# Antibody Fv design against CutA1

Target, CutA1 divalent ion tolerance protein: MNDECDGKGGAVVILSTAPASEAGDLARYLVERHLAACVNVIPVQSFYRWEGTVHHEPEELLIIKTTADLTEQITVAICSHHSYQVPEVIALPIIGGSVPYLDWVREMTGEPPV

Starting Fv, numbered sequentially along each chain: VH: QVQLQESGPGLVKPSETLSLTCTVSGFIVSHHDWHWVRQAPGKGLEWLGVITIARRTAYNTPFTSRLTISVDTSKNQFSLKLSSVTAADTAVYYCARLGLLVLDHWGQGTLVTVSS VL: EIVLTQSPDFQSVTPKEKVTITCRASQSVEYLLHWYQQKPDQSPKLLIKHATTLASGIPSRFSGSGSGTDFTLTINSLEAEDAATYYCQQSLTILLTFGQGTKLEIK

Modelled complex:
Amino acid sequence: MNDECDGKGGAVVILSTAPASEAGDLARYLVERHLAACVNVIPVQSFYRWEGTVHHEPEELLIIKTTADLTEQITVAICSHHSYQVPEVIALPIIGGSVPYLDWVREMTGEPPV
Amino acid sequence: QVQLQESGPGLVKPSETLSLTCTVSGFIVSHHDWHWVRQAPGKGLEWLGVITIARRTAYNTPFTSRLTISVDTSKNQFSLKLSSVTAADTAVYYCARLGLLVLDHWGQGTLVTVSS
Amino acid sequence: EIVLTQSPDFQSVTPKEKVTITCRASQSVEYLLHWYQQKPDQSPKLLIKHATTLASGIPSRFSGSGSGTDFTLTINSLEAEDAATYYCQQSLTILLTFGQGTKLEIK
Repeated sequence: MNDECDGKGGAVVILSTAPASEAGDLARYLVERHLAACVNVIPVQSFYRWEGTVHHEPEELLIIKTTADLTEQITVAICSHHSYQVPEVIALPIIGGSVPYLDWVREMTGEPPV
Repeated sequence: QVQLQESGPGLVKPSETLSLTCTVSGFIVSHHDWHWVRQAPGKGLEWLGVITIARRTAYNTPFTSRLTISVDTSKNQFSLKLSSVTAADTAVYYCARLGLLVLDHWGQGTLVTVSS
Repeated sequence: EIVLTQSPDFQSVTPKEKVTITCRASQSVEYLLHWYQQKPDQSPKLLIKHATTLASGIPSRFSGSGSGTDFTLTINSLEAEDAATYYCQQSLTILLTFGQGTKLEIK
């Protein structure tokens, strides 16, 4: 039985990278606005090709736990505040997990408590 | 290049509705959180409220029954309406953008006088 | 409501002096405390963000310190142009609040 029309959609993880100077503020913004239930911030080393050259730089990876219905709003929020020309924002479905945690993700997203 | 500009009537009668518009250049209004802050003559800054990227509003407690903040994406504007005004609502009104958890861009401010 | 209390309300100081303005929060705001400068008949201007980070274009004589509930704005070697009212403001929650302001006059 597929219940994809229950308003919020399934839980998703959104991955995004940012400079260390921005990642914490983006994370707090998303949680405070109830766009995400939780954001983990992890230092990473990034390797990518841009304008013909391979680049290497330290960044921070945001692991954003939220609901599918908020993906577009989160993408806009990140892209509007990001210093990068082409910010990395990708969404992945959560295909399972502990029920209390996933219930909490749905509870913490969407309408603010106050 | 980046500008926030308040506009609206400078004089409002008591019991009427104060209505202001902030015209935004250099940002897309639907992509940010937008705030109103006011300052009564000789007084400090008073936060009024916000409209978020998701179109949710939050208002300072004394204003919850009188304040409405809204967005007009077609004009790239956001607005404030404050109903049932009194002389205590005489102030300079500022619009502002929330950057990364800080109000980093402000309008020039517009004085609104409430007088009978 | 998170209340921010500044000290002093008013201070008259001599150019080239060091000035310290404090802001105390009624509960922890972590690092989410910002300082604004407002000169007469002007809009507030961001001075210090996130307790300690100088905003773009702000002279290095300004600095911020503190976290949690107790914060300080320091101005080393004041200049005449620093005569203004200074406000702290918290953004821990969506409901923002400002301190009552500190008016600084230079004599």

All structures and outcomes here are computed predictions, and no binding has been measured.

Round 1. For VH A54L with VL L32Y, the predicted effect on binding is favorable. In CDR-H2, alanine only grazes target Q73, whereas the longer leucine rests against target H34, L35 and G110. In CDR-L1, tyrosine keeps the contact with target R28 and adds a hydrogen bond to D25, which a leucine side chain cannot make. Either gain could be responsible, and both mutations enter the parent sequence.

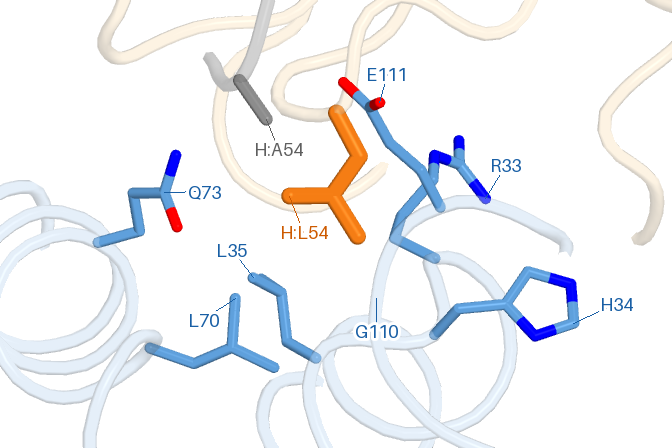
VH A54L near target H34, L35 and G110, with the old side chain gray, the new one orange and the target blue. These views use one predicted model apiece and draw its polar contacts as dashes; only those that persist from model to model count as bonds in the text.

Round 2. In the variant with VH H31P, L54Y and R97Y and VL Y31F, the modelled hold on the target is far weaker. The binder cannot be placed reliably, so the new contacts are unknown. Proline may distort CDR-H1 beside target V76, and tyrosine may be too bulky at VH 54, but no single cause is isolated. The parent sequence stays.

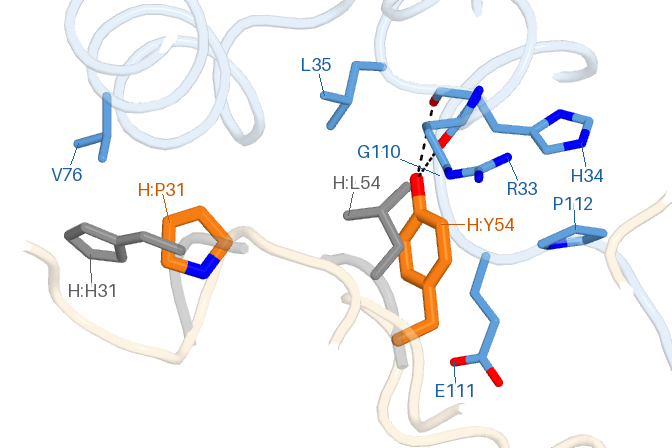
VH L54Y and H31P with target H34, L35, V76 and G110.

Round 3. Binding is evaluated for VH L54A with VL L92D, which are predicted to hurt it severely. Alanine gives up the packing against target H34, L35 and G110. The aspartate in CDR-L3 gains a salt bridge and a backbone hydrogen bond to target R28. These may fail to replace the lost packing, or the charge may carry its own cost. Neither mutation is kept.

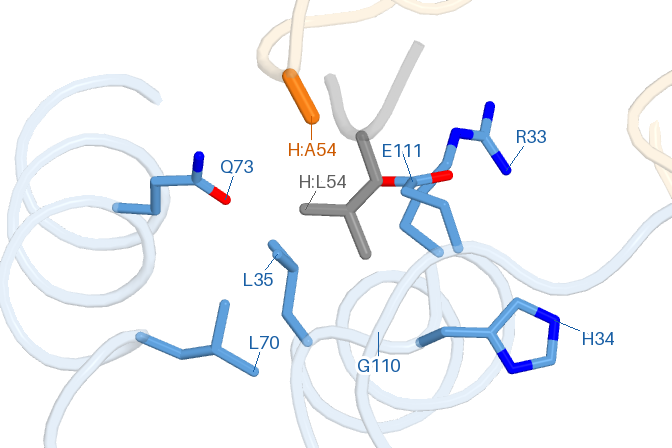
VH L54A beside target H34, L35, Q73 and G110.

Round 4. Bearing VH L100Q and VL Y31F, the binder is expected to bind about as strongly as before. In CDR-H3, glutamine trades packing against target D25, L26 and H81 for a backbone hydrogen bond to H81, and VH L101 gains one too. Phenylalanine lacks the hydroxyl and loses the CDR-L1 hydrogen bond to target D25. Gains and losses may cancel, and the parent sequence is unchanged.

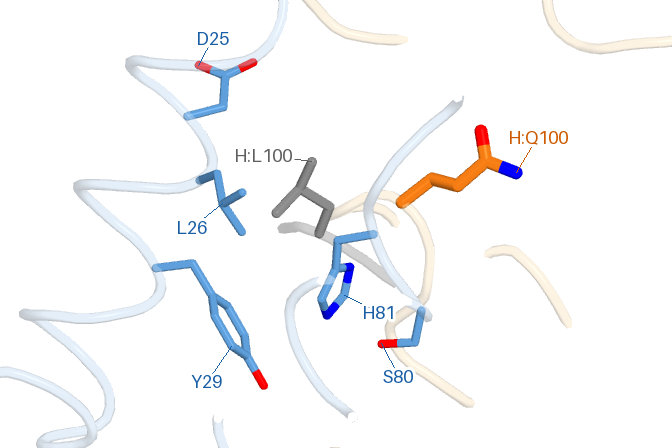
VH L100Q among target D25, L26 and H81.

Round 5. According to the prediction, VL Y32K and I94N make the binder much worse at holding the target. No dependable bound structure emerges. Lysine removes a CDR-L1 ring that lies against target R28 and puts a positive charge near that arginine, a plausible penalty. The share of I94N, in CDR-L3, is unknown. Both are dropped.

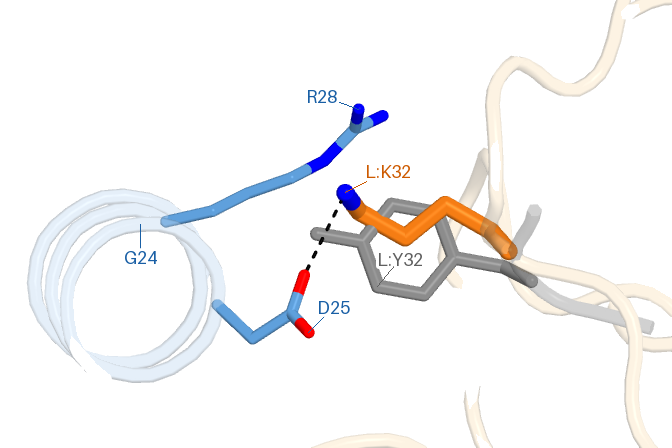
VL Y32K with target G24, D25 and R28.

Round 6. Looking at VH H31F with I53F, the computed verdict on binding is strongly unfavorable. In the parent sequence, these CDR-H1 and CDR-H2 positions touch target V76 and L35, respectively. Two phenyl rings may crowd that surface, although the variant's placement is too uncertain to show this. The parent sequence stands.

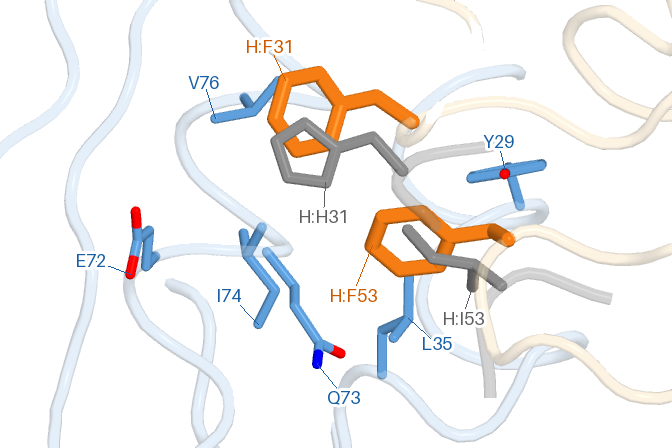
VH I53F and H31F near target L35, Q73 and V76.

Round 7. In the variant with VH H31R and L100H and VL Y31H and I94M, the predicted hold on the target is stronger. VH R31 keeps the contact with target V76 and adds a salt bridge to E72. VH H100 exchanges leucine's packing for backbone hydrogen bonds to target S80 and H81. VL H31 preserves the hydrogen bond to target D25. Where isoleucine only brushed target R33, the flexible VL M94 lies against E32 and R33, with a backbone hydrogen bond to E32. All four join the parent sequence, and their contributions cannot be separated.

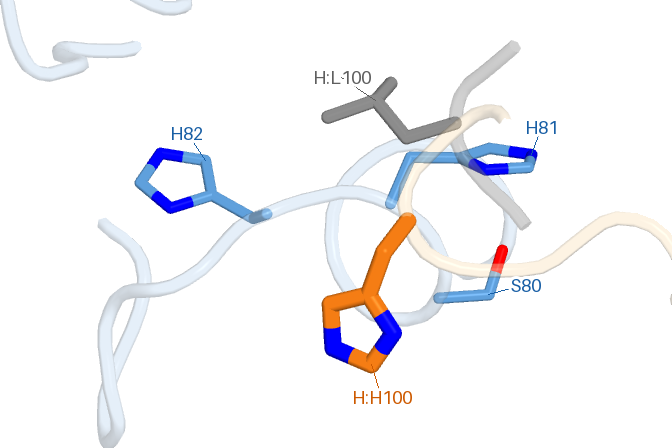
VH L100H by target S80, H81 and H82, with the old binder laid onto the new pose.

Round 8. Binding is modelled for VH D33E with VL S91G, which together help it. The CDR-H1 glutamate keeps aspartate's hydrogen bond to target Y29 and salt bridge with R33. VL 91, in CDR-L3, has no lasting contact before or after, but its neighbor L92 now packs against target R28 and hydrogen-bonds to it through the backbone. VH I53 shifts from target L35 to A77, while some other CDR-H2 packing is lost. The longer acid or the flexible glycine may let the loops settle differently. Both are carried forward.

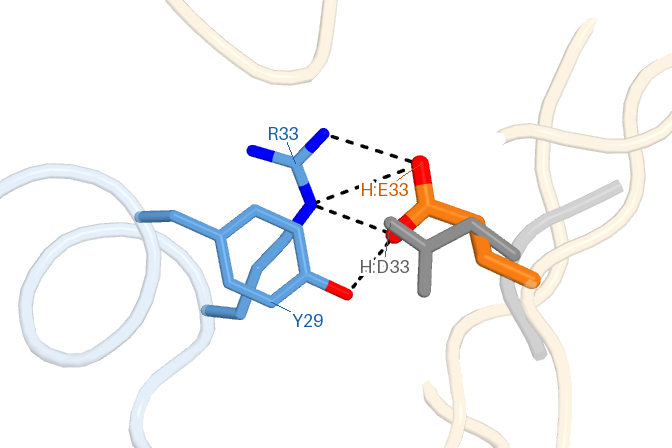
VH D33E with target Y29 and R33.

Round 9. Bearing VH L54H and VL L92Q, T93R and M94E, the binder is predicted to bind far less strongly. VH H54 hydrogen-bonds to the backbone of target R33 but loses H34 and G110, and VH R56 loses its hydrogen bonds to those same residues. In CDR-L3, VL R93 gains a salt bridge with target E32, while the backbone bonds from VL 92 and 94 disappear. The new polar contacts apparently do not repay these losses, and the set is discarded.

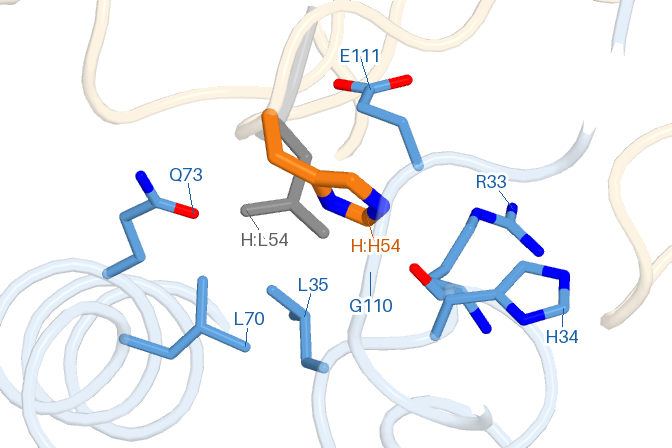
VH L54H beside target R33, H34, L35 and G110.

Round 10. By the prediction, VH L54V and R56S leave the binder worse at holding the target. The shorter valine still meets target L35 and G110 but misses H34. Serine retains only the contact with target P112, losing arginine's hydrogen bonds to H34 and the G110 backbone. Reach seems to matter in this part of CDR-H2. The parent sequence is retained.

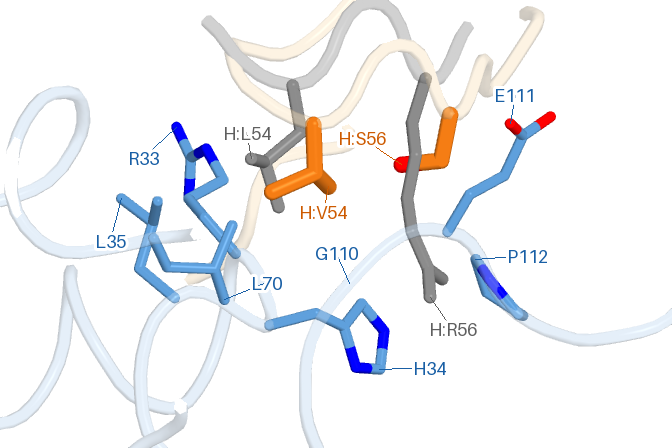
VH L54V and R56S with target H34, L35, G110 and P112.

Round 11. For VH L98E with VL H31Y, the computed effect on binding is very unfavorable. The CDR-H3 glutamate forms a salt bridge with target R33 but abandons leucine's packing against the rings of Y29 and H81. VH H100 and L101 also lose their backbone hydrogen bonds to the target. VL Y31 contacts target D25 as histidine does, so the new charge is the likelier cause. Neither is adopted.

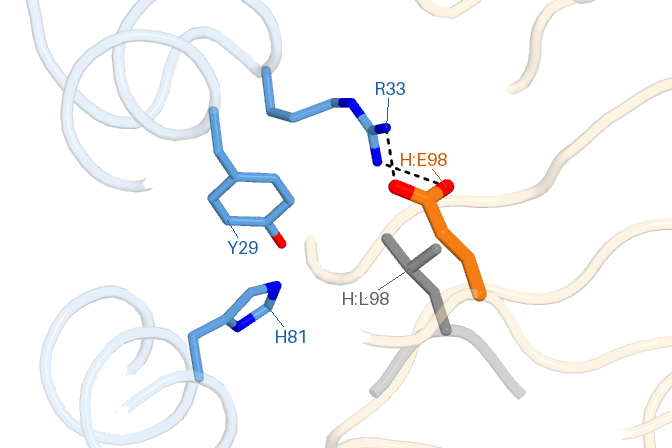
VH L98E among target Y29, R33 and H81.

Round 12. In the VH I53P and R55N variant, the binder's hold is expected to be weaker. Proline keeps the contact with target Q73, loses A77 and may constrain the CDR-H2 backbone. VH 55 has no persistent target contact in either form, so the contacts do not explain any effect it has. The parent sequence stays.

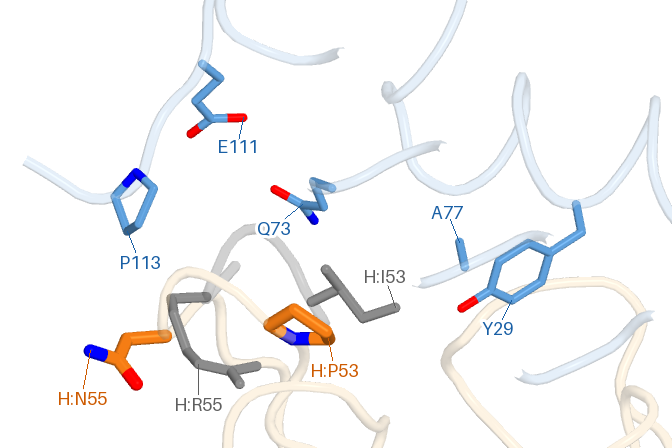
VH I53P and R55N with target Q73, A77 and E111.

Round 13. Binding is computed for VH R31I with G99Q, which together hurt it. Isoleucine in CDR-H1 touches target V76 as arginine does, and VH 99 in CDR-H3 still only skims S80 and H81. Packing shifts a little elsewhere, but the contacts offer no clear explanation. Lost charge or lost glycine flexibility may contribute. Both mutations are dropped.

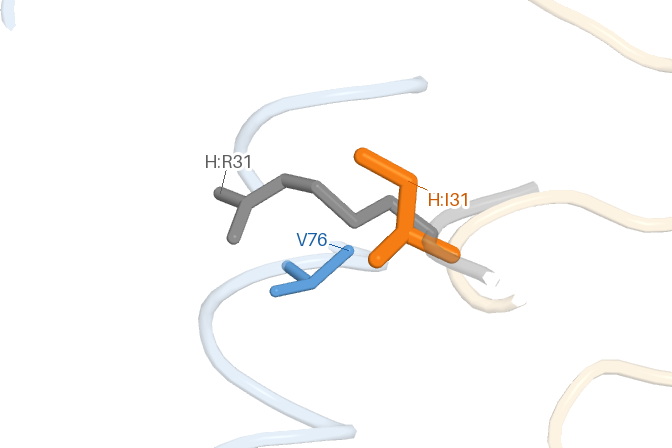
VH R31I beside target V76.

Round 14. Carrying VH L98T and VL L92D, the binder is predicted to bind much less strongly. No trustworthy complex results. In the parent sequence, VH L98 lies against target Y29 and H81, and VL L92 against R28. Smaller, polar replacements plausibly weaken the packing of both CDR3 loops. Neither is kept.

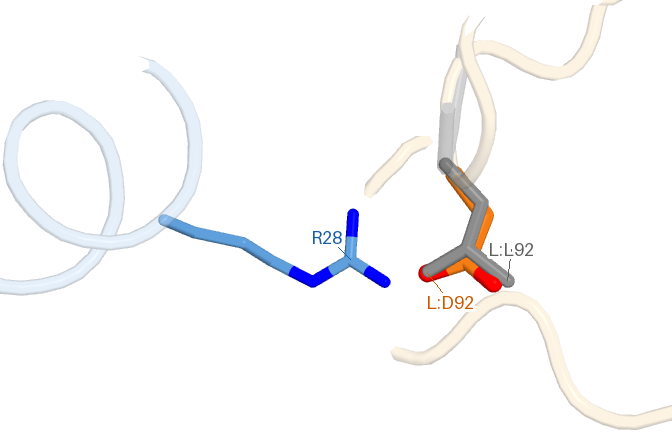
VL L92D near target R28, with the variant laid onto the earlier design's pose.

Round 15. According to the prediction, VH L54A and H100L make the binder worse at holding the target. Both restore starting residues. Alanine again loses target H34, L35 and G110, and VH R56 lets go of H34. VH L100 regains packing against target E22, D25, L26 and H81 but forfeits the backbone hydrogen bonds to S80 and H81. That packing appears insufficient to cover the losses, and the parent sequence stands.

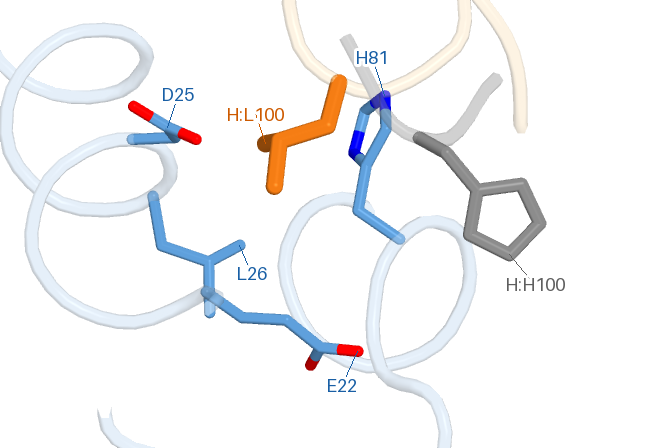
VH H100L with target E22, D25, L26 and H81, the old binder laid onto the new pose.

The best design combines the mutations of rounds 1, 7 and 8: VH: QVQLQESGPGLVKPSETLSLTCTVSGFIVSRHEWHWVRQAPGKGLEWLGVITILRRTAYNTPFTSRLTISVDTSKNQFSLKLSSVTAADTAVYYCARLGHLVLDHWGQGTLVTVSS VL: EIVLTQSPDFQSVTPKEKVTITCRASQSVEHYLHWYQQKPDQSPKLLIKHATTLASGIPSRFSGSGSGTDFTLTINSLEAEDAATYYCQQGLTMLLTFGQGTKLEIK

It is predicted to bind far better than the starting Fv, with moderate confidence in the modelled interface.

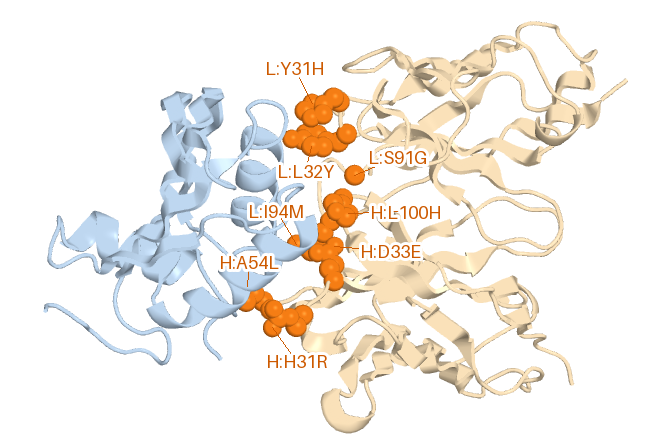
The final complex, with the target pale blue, the binder pale orange and side chains that differ from the start as orange spheres.

Against this target, the predictions favor aliphatic packing supported by well-placed polar bonds. Most mutations come in groups, so the preference at each position is an inference. CDR-H2 does best with leucine at VH 54 against target H34, L35 and G110, flanked by isoleucine at VH 53 and a long, hydrogen-bonding arginine at VH 56. In CDR-H3, leucines at VH 98 and 101 cover target Y29 and H81, while the backbone of VH H100 bonds to S80 and H81. An acid at VH 33 pairs with target Y29 and R33, and VH R31 rests on V76. Hydrogen-bonding rings at VL 31 and 32 suit target D25, and nonpolar side chains at VL 92 and 94 lie along target R28 and R33.

The predictions disfavor variants that shorten VH 54 or 56, put a ring at VH 54, introduce proline or phenylalanine at VH 31 or 53, or place lysine at VL 32. They also argue against giving up packing for a new salt bridge, as in the variants with acids at VH 98 or VL 92.